Interviewer: A lone arginine stands out among the hydrophobic residues and glutamates of this site, on an FHA domain protein from Butyrivibrio crossotus.

The target is: MDSESLNKRGYIEGIRGVYAGYIIELEQGEQLIIGSSGSEANLVIRSDNVSSMHCVITCNGIVGSYIVTDFSKEGTYLSDGTRLSYGNPAIVPANTIVYIGDIENAFKVR

The starting nanobody is: QVQLVESGGGLVQAGGSLRLSCAASGFTSPIISMYWYRQAPGKEREWVAAIPVVDNDAEYADSVKGRFTISRDNAKNTVYLQMNSLKPEDTAVYYCYVWSGRSYWGQGTQVTVSA

A model of the two together, with the target as the first chain:
């Protein structure tokens, strides 16, 4: 893999919850799909506070910039207290913590 | 470098059993989830079962619950699908799928269930 392809990757770190300590190396053009059902999600969190398809995270095409889109009933929240609007893509800068349903499931976009 | 190698497919009579295996190798990023999908001729690929690497709670499509069991051997980096009480409707190519920051698909293994 050439250096240009490597520079297009995102890094999403599990901060709290079952994926604490994992670093997901998200490739450009790929979607991290977080939810409570493996039929819809590629990262599964089994919790009553997580929708079956909860949110989608992608790289924004700029190093250290991400797009997070909420599809949940329970909410997707940013570390500044923002609750993301349902179905509306949001640009999220590096070092933001994304909460999935509640504070017990948290990922840092790096 | 990443390889997913399925095995265990074949021809079996209705009511019979098969055990599929998928050996994963060459991953440099953490594997997040391991899945089985299947695709019958002329149909869209459908999800069959999932097992997250962080817990042991397997999940199944309704059409296979009680008949199929997914399991994982972490030491061998291998996922299995035990298929019991097979029906002609289970006839399909079965695919191993792994997500680790991108999607990886195996080549598939044919399962044929005769009446």
């Amino acid at each position: 893999m050439d250096s240009e392809s490597l520079n297009k990757r995102g890094y999403i770190e599990g901060i709290r919850g079952v994926y604490a300590g994992y670093i997901i190396e998200l490739e450009q053009g790929e979607q991290l799909i977080i939810g409570s059902s493996g039929s819809e999600a590629n990262l599964v969190i089994r919790s009553d506070n997580v929708s079956s398809m909860h949110c989608v995270i992608t790289c924004n095409g700029i190093v250290g910039s991400y797009i997070v889109t909420d599809f949940s009933k329970e909410g997707t929240y940013l570390s500044d207290g923002t609750r993301l609007s349902y179905g509306n893509p949001a640009i999220v800068p590096a070092n933001t913590i994304v909460y999935i349903g509640d504070i017990e499931n948290a990922f840092k976009v790096r | 470098q990443v390889q997913l190698v399925e095995s265990g497919g074949g021809l079996v009579q209705a009511g019979g059993s098969l055990r599929l295996s998928c050996a994963a190798s060459g991953f440099t990023s953490p594997i997040i989830s391991m899945y089985w999908y299947r695709q019958a001729p002329g149909k869209e690929r459908e999800w069959v079962a999932a097992i997250p690497v962080v817990d042991n709670d397997a999940e199944y499509a309704d059409s296979v619950k009680g008949r199929f069991t997914i399991s994982r051997d972490n030491a061998k980096n291998t996922v299995y699908l035990q298929m019991n009480s097979l029906k002609p409707e289970d006839t399909a190519v079965y695919y191993c799928y792994v997500w680790s920051g991108r999607s990886y698909w195996g080549q598939g293994t044919q399962v044929t269930v005769s009446a």

How should we read what follows?

Designer: Every structure and binding outcome here is computed rather than measured. Numbering is sequential along each chain, not an antibody scheme. Each step makes replacements in the binder and is compared with the template, the best design so far.

Interviewer: What impact do Ile31Arg and Gly101Ala have on binding strength?

Designer: Predicted strength falls sharply, and no reliable binding pose emerges. Binder Ile31 has no steady contact, but Gly101 in CDR3 forms a backbone-to-backbone hydrogen bond with target Glu27. Such a close approach may leave no room for even a methyl group, though either replacement could be responsible.

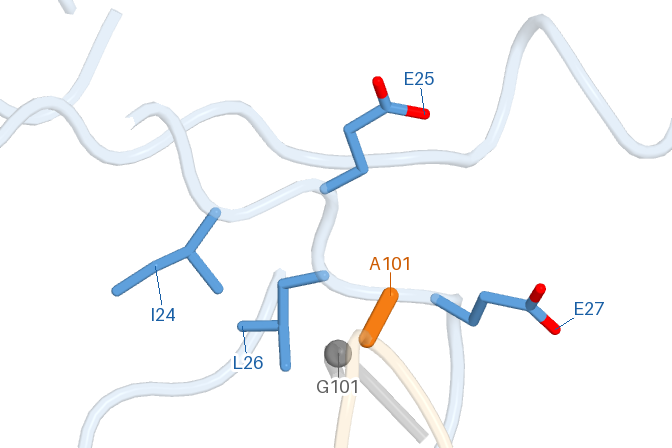
Gly101Ala overlaid on the earlier pose near target Ile24 to Glu27, with the old side chain gray, the new one orange and target residues blue. Here and below, any dashes link polar atoms that lie close in one sampled model; the description keeps to bonds found in a majority of the models.

Interviewer: What happens to binding with Asp57Ile and Ser103Asp?

Designer: It probably improves, and this becomes the template. In CDR2, Ile57 keeps the aspartate's backbone hydrogen bond and packing with target Arg46, and may suit the arginine's aliphatic stem. In CDR3, Asp103 puts like charge near target Glu30, which Ser103 only grazed. Binder Ser29 and Pro30 also gain contacts with target Glu25, so the credit is hard to assign.

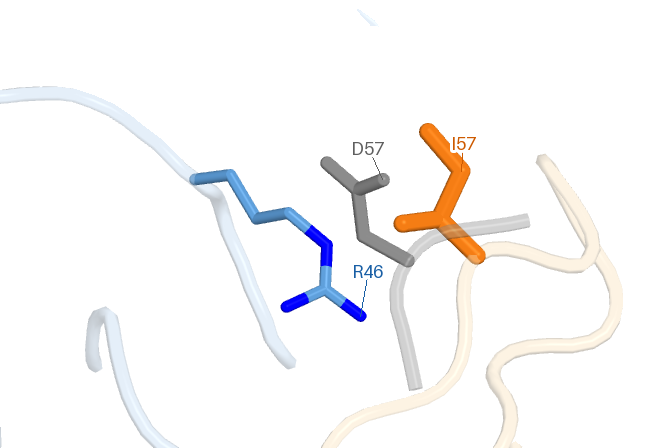
Asp57Ile beside target Arg46.

Interviewer: Would a variant with Val53Ile and Gly101Lys beat the template?

Designer: Probably not; it is predicted to fall far short, with no dependable pose. Binder Val53 has no steady contact to lose. Lysine might seem a match for target Glu27, but the existing bond there runs between backbones, and a long side chain may disrupt it.

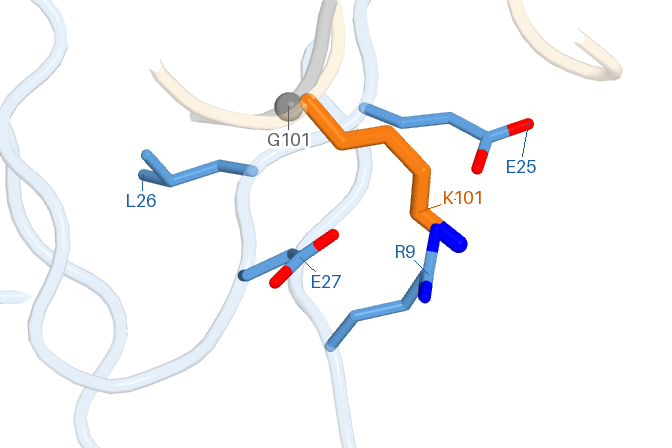
Gly101Lys overlaid on the earlier pose near target Arg9, Glu25, Leu26 and Glu27.

Interviewer: Should Ile32Leu and Gly101Arg go into affinity maturation?

Designer: No; they are predicted to undermine binding severely, leaving the pose uncertain. Ile32 in CDR1 rests against target Tyr19, Ile24 and Leu43. Leucine keeps the hydrophobic character but branches differently. Since the glycine facing target Glu27 also goes, we cannot judge the leucine separately.

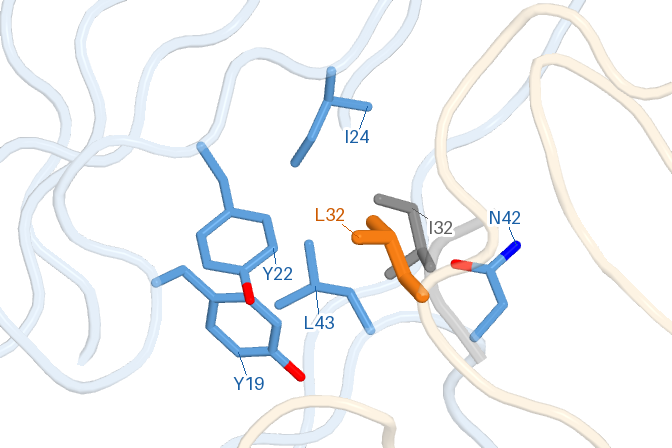
Ile32Leu among target Tyr19, Tyr22, Ile24 and Leu43.

Interviewer: How do Pro52Val and Arg102His affect binding strength?

Designer: Computed strength drops steeply. Val52 in CDR2 packs against target Val44, which the proline only brushed. His102 in CDR3 keeps the arginine's packing with target Glu27 and Glu30 and adds a hydrogen bond to Glu30. Those contacts don't explain the drop. Losing positive charge beside two glutamates may matter, as may the recent CDR1 contacts with target Glu25, which disappear.

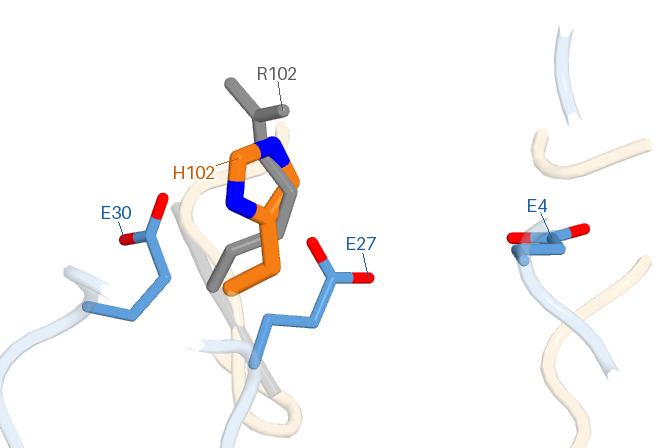
Arg102His near target Glu27 and Glu30.

Interviewer: What becomes of binding with Ala58Pro?

Designer: It probably improves, giving a new template. Ala58 in CDR2 just grazes target Arg46, and proline makes no steady contact. The model even loses the salt bridge from binder Glu59 to that arginine, so contacts don't account for the gain. Proline may stiffen the backbone in a useful shape.

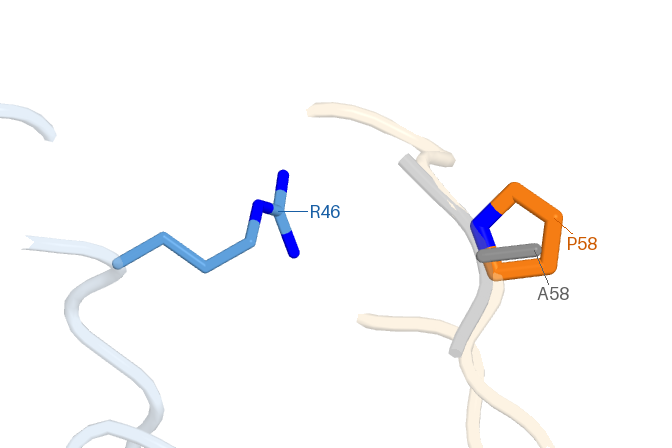
Ala58Pro near target Arg46.

Interviewer: If built, would Asp55Gln with Gly101Leu outdo the template?

Designer: Probably not; the prediction is far worse and gives no trustworthy pose. Glutamine lacks the charge for the salt bridge between Asp55 in CDR2 and target Arg46, while leucine adds bulk opposite target Glu27. Replacing binder Gly101 is the common thread wherever the pose dissolves, though it is never replaced alone.

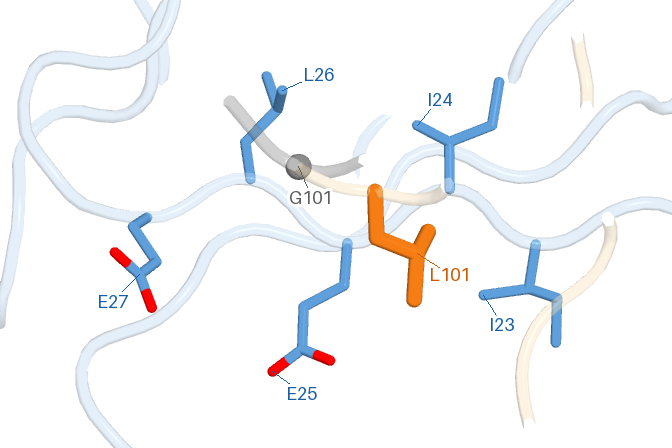
Gly101Leu near target Ile23 to Glu27.

Interviewer: Do Pro52Ala and Asp103Ser belong in affinity maturation?

Designer: Yes; they are predicted to boost binding, and both enter the template. Binder Ala52, like the proline, scarcely meets the target. The restored Ser103 hydrogen-bonds to target Glu30 through both backbone and side chain, plausibly relieving the aspartate's repulsion. Binder Ile32 also regains packing against target Tyr22 and Leu43. Neither replacement can claim the gain alone.

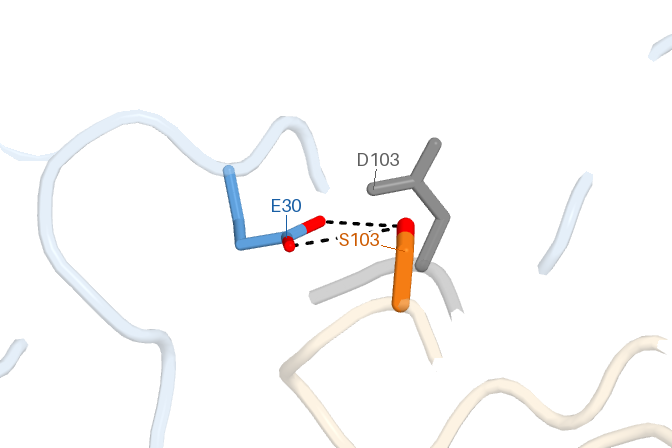
Asp103Ser beside target Glu30.

Interviewer: What is the impact of Ser29Ala?

Designer: Predicted binding strength is essentially unaffected, so the template stays. Ser29 in CDR1 loses its hydrogen bond to target Glu25, and alanine makes no steady contact. That bond seems dispensable, perhaps because water can take its place.

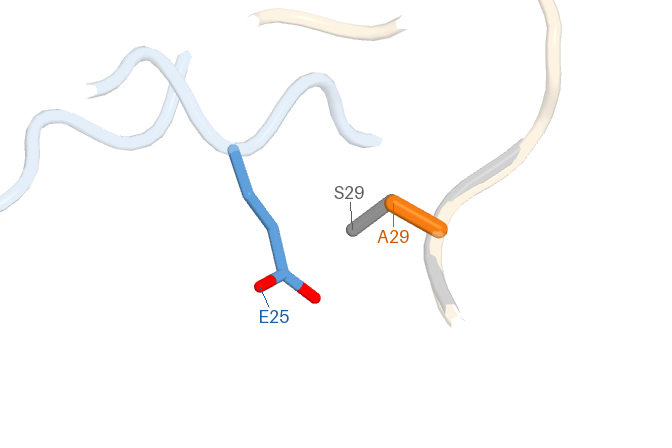
Ser29Ala near target Glu25.

Interviewer: What happens with Ser33Thr?

Designer: Binding probably stays level, and serine remains. Threonine keeps the hydroxyl and the hydrogen bond from this CDR1 position to the backbone of target Asn42. The extra methyl appears to fit without helping.

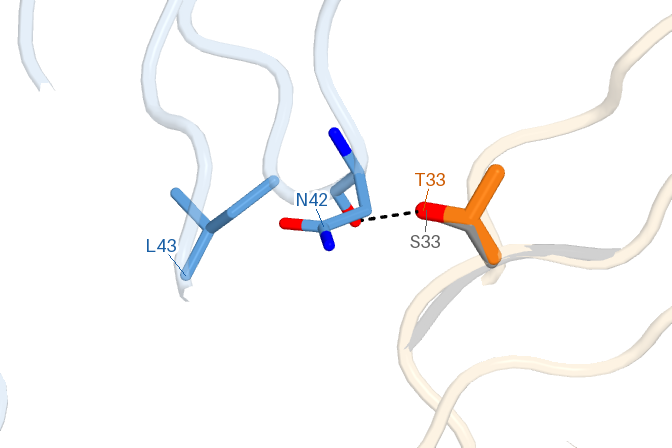
Ser33Thr beside target Asn42 and Leu43.

Interviewer: Would Asp55Gly with Ile57Pro beat the template?

Designer: Probably not; it is predicted to trail by a long way. Both binder positions let go of target Arg46: the salt bridge goes at 55, and the packing and backbone hydrogen bond go at 57. Proline has no amide hydrogen to donate and may also reshape the loop. New contacts elsewhere evidently don't compensate.

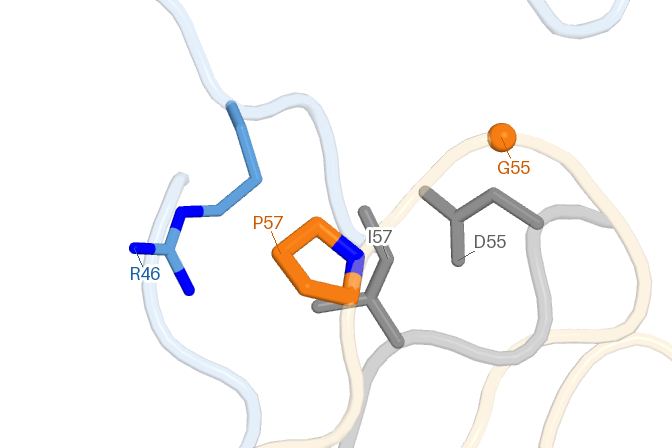
Ile57Pro and Asp55Gly near target Arg46.

Interviewer: Should Trp99Leu and Ser103Glu go forward?

Designer: No; modelled binding suffers badly. Trp99 in CDR3 spans target Ile24, Leu26, Leu32 and Asn42 and hydrogen-bonds to Glu30, whereas leucine packs only against target Leu43. Binder Glu103 trades the serine's hydrogen bonds for like charge against target Glu30. Both changes plausibly hurt.

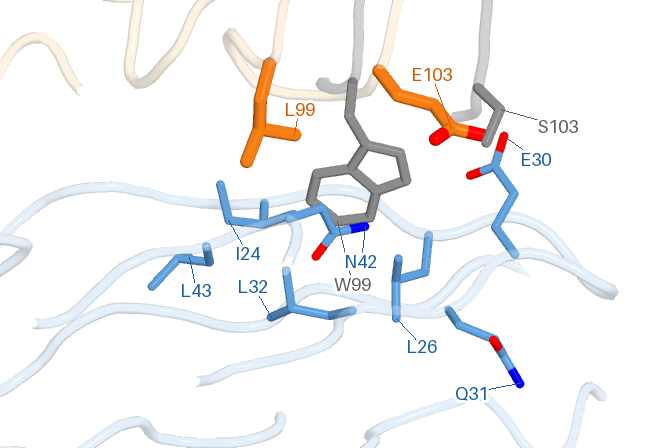
Trp99Leu and Ser103Glu near target Ile24, Leu26, Glu30, Leu32 and Leu43.

Interviewer: What does Ile32Ala do to binding strength?

Designer: It greatly decreases the predicted strength. Binder Ile32 fills a hydrophobic patch of target Tyr19, Tyr22, Ile24 and Leu43, which alanine hardly reaches. Hydrogen bonds to target Asn42 and Glu30 vanish too, suggesting that this side chain helps seat the wider interface.

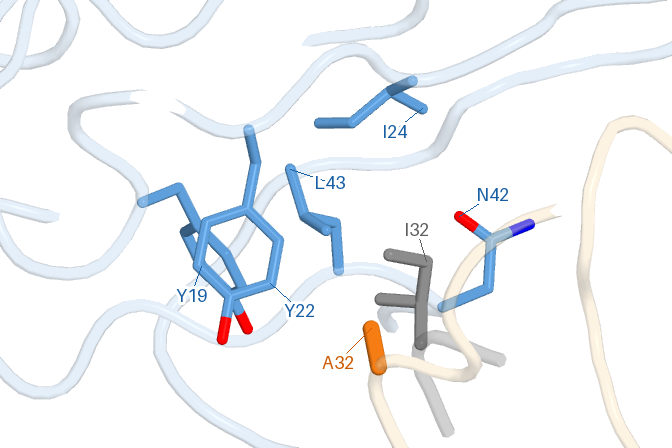
Ile32Ala among target Tyr19, Tyr22, Ile24 and Leu43.

Interviewer: How does binding fare with Ser33Leu?

Designer: It probably deteriorates. Leucine packs against target Asn42 and Val44 but gives up the hydrogen bond to the Asn42 backbone. Given the level result with threonine, this binder position seems to prefer a small hydroxyl-bearing side chain to hydrophobic bulk.

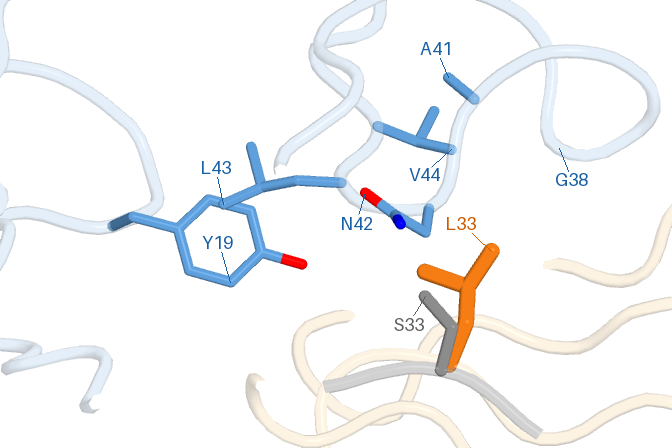
Ser33Leu beside target Asn42 and Val44.

Interviewer: Would Tyr35Lys with Glu59Met surpass the template?

Designer: Probably not; they'd be about even, so the template holds. In CDR1, Tyr35 hydrogen-bonds to the backbone of target Ala41, and lysine reaches those of Gly38 and Ser39 as well. In CDR2, Met59 packs against target Ser37, Gly38 and Arg46, giving up the glutamate's bond to Gly38 and its salt bridge to Arg46, which this template has regained. Gains and losses may cancel.

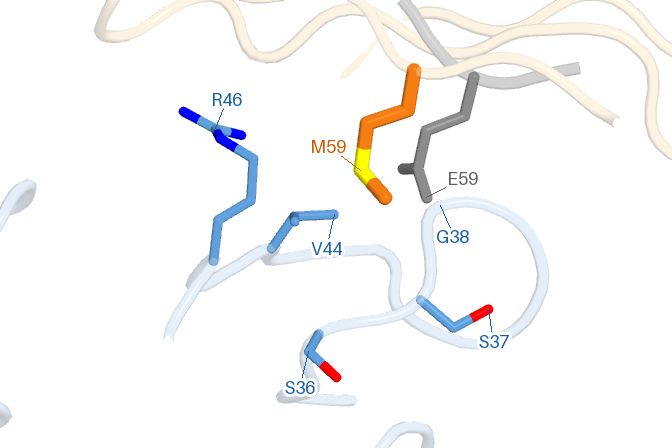
Glu59Met near target Ser37, Gly38 and Arg46.

Interviewer: Should Trp99Met go into affinity maturation?

Designer: No; it is expected to weaken binding greatly. Methionine only skims target Ile24, Leu32 and Asn42, and the hydrogen bond to Glu30 is gone. Binder Val54 also loses its packing against target Val18 and Tyr22. A flexible hydrophobic chain seems a poor substitute for the broad indole ring.

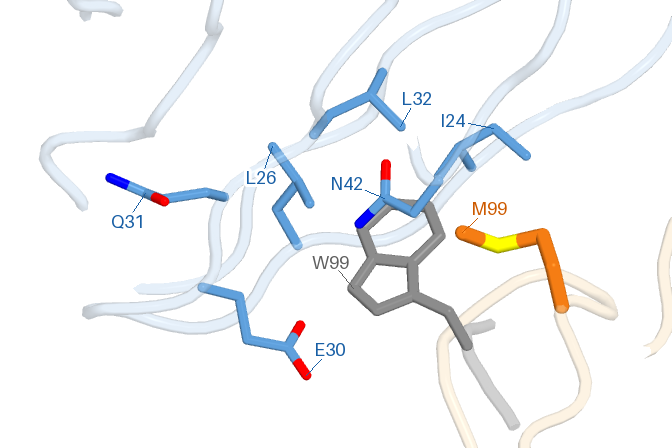
Trp99Met among target Ile24, Leu26, Glu30, Leu32 and Asn42.

Interviewer: What impact does Ile57Gln have?

Designer: Computed binding strength is about the same, and isoleucine stays. Glutamine retains the backbone hydrogen bond and packing with target Arg46. Aspartate makes these too, while proline loses both, so the backbone probably matters more here than hydrophobicity.

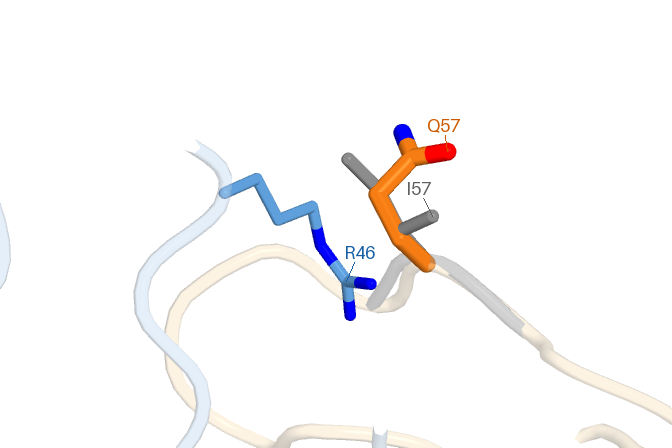
Ile57Gln beside target Arg46.

Interviewer: What happens when the binder carries Asp55Gly and Trp99Phe?

Designer: Binding probably deteriorates sharply. Glycine removes a salt bridge to target Arg46, and binder Ile57 loses its backbone bond there. Phenylalanine packs against target Leu32 and Asn42 but misses Ile24 and Leu26, and has no ring NH to offer Glu30. Either loss could drive the result.

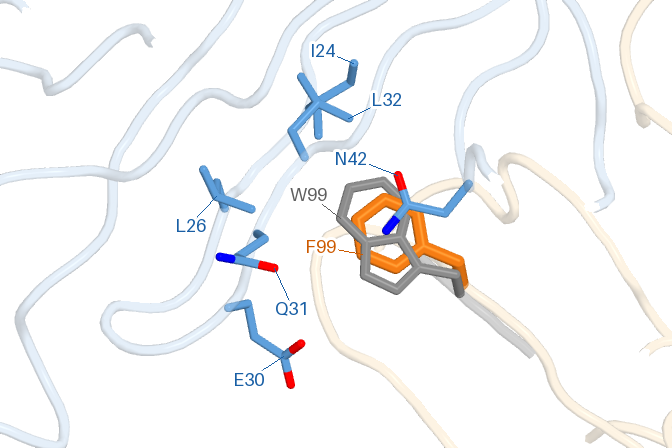
Trp99Phe among target Ile24, Leu26, Glu30, Leu32 and Asn42.

Interviewer: Would Ile32Tyr with Glu59Asp beat the template?

Designer: Probably not; they are predicted to be even, and neither is kept. Binder Tyr32 covers target Tyr19, Tyr22, Ile24 and Leu43, just as isoleucine does. The shorter Asp59 preserves the hydrogen bond to target Gly38 and the salt bridge to Arg46. Each apparently does its predecessor's job.

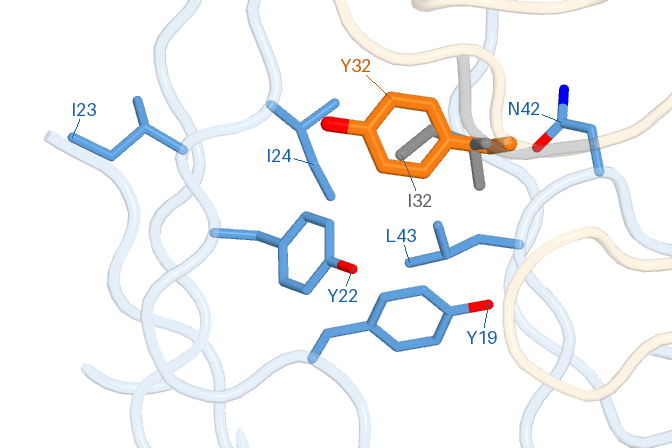
Ile32Tyr among target Tyr19, Tyr22, Ile24 and Leu43.

Interviewer: Which design comes out best?

Designer: The one carrying Pro52Ala, Asp57Ile and Ala58Pro, with position 103 back at serine. It is predicted to bind far better than the start, with a confidently modelled interface.

Its sequence is: QVQLVESGGGLVQAGGSLRLSCAASGFTSPIISMYWYRQAPGKEREWVAAIAVVDNIPEYADSVKGRFTISRDNAKNTVYLQMNSLKPEDTAVYYCYVWSGRSYWGQGTQVTVSA

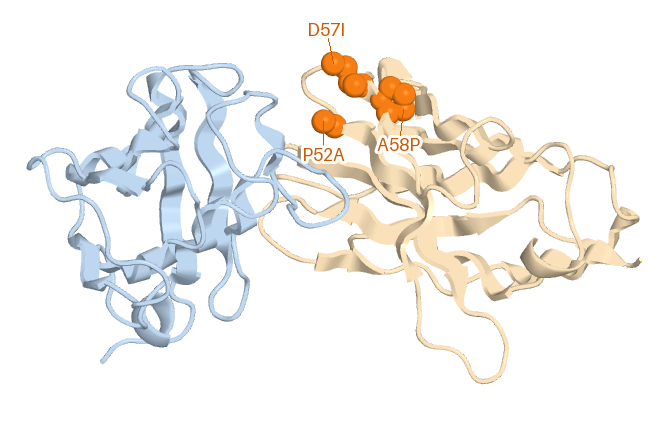
The whole final complex, with the target pale blue, the binder pale orange and side chains that differ from the start as orange spheres.

Interviewer: What does this target want from a binder?

Designer: The predictions favor two hydrophobic anchors: a sizeable side chain at binder position 32 against target Tyr19, Tyr22, Ile24 and Leu43, and tryptophan at 99 across target Ile24, Leu26 and Leu32. They favor serine or threonine at 33 for the backbone of target Asn42, and proline at 58.

From paired replacements, and so less certainly, they favor glycine at binder position 101 against target Glu27, arginine at 102 and serine at 103 beside target Glu30, and aspartate at 55 with a backbone hydrogen bond from 57 to hold target Arg46. Binder positions 29, 35 and 59 look more forgiving.

They argue against shrinking either anchor, putting leucine at 33 or proline at 57, adding any side chain at 101, and facing the target's glutamates with more negative charge.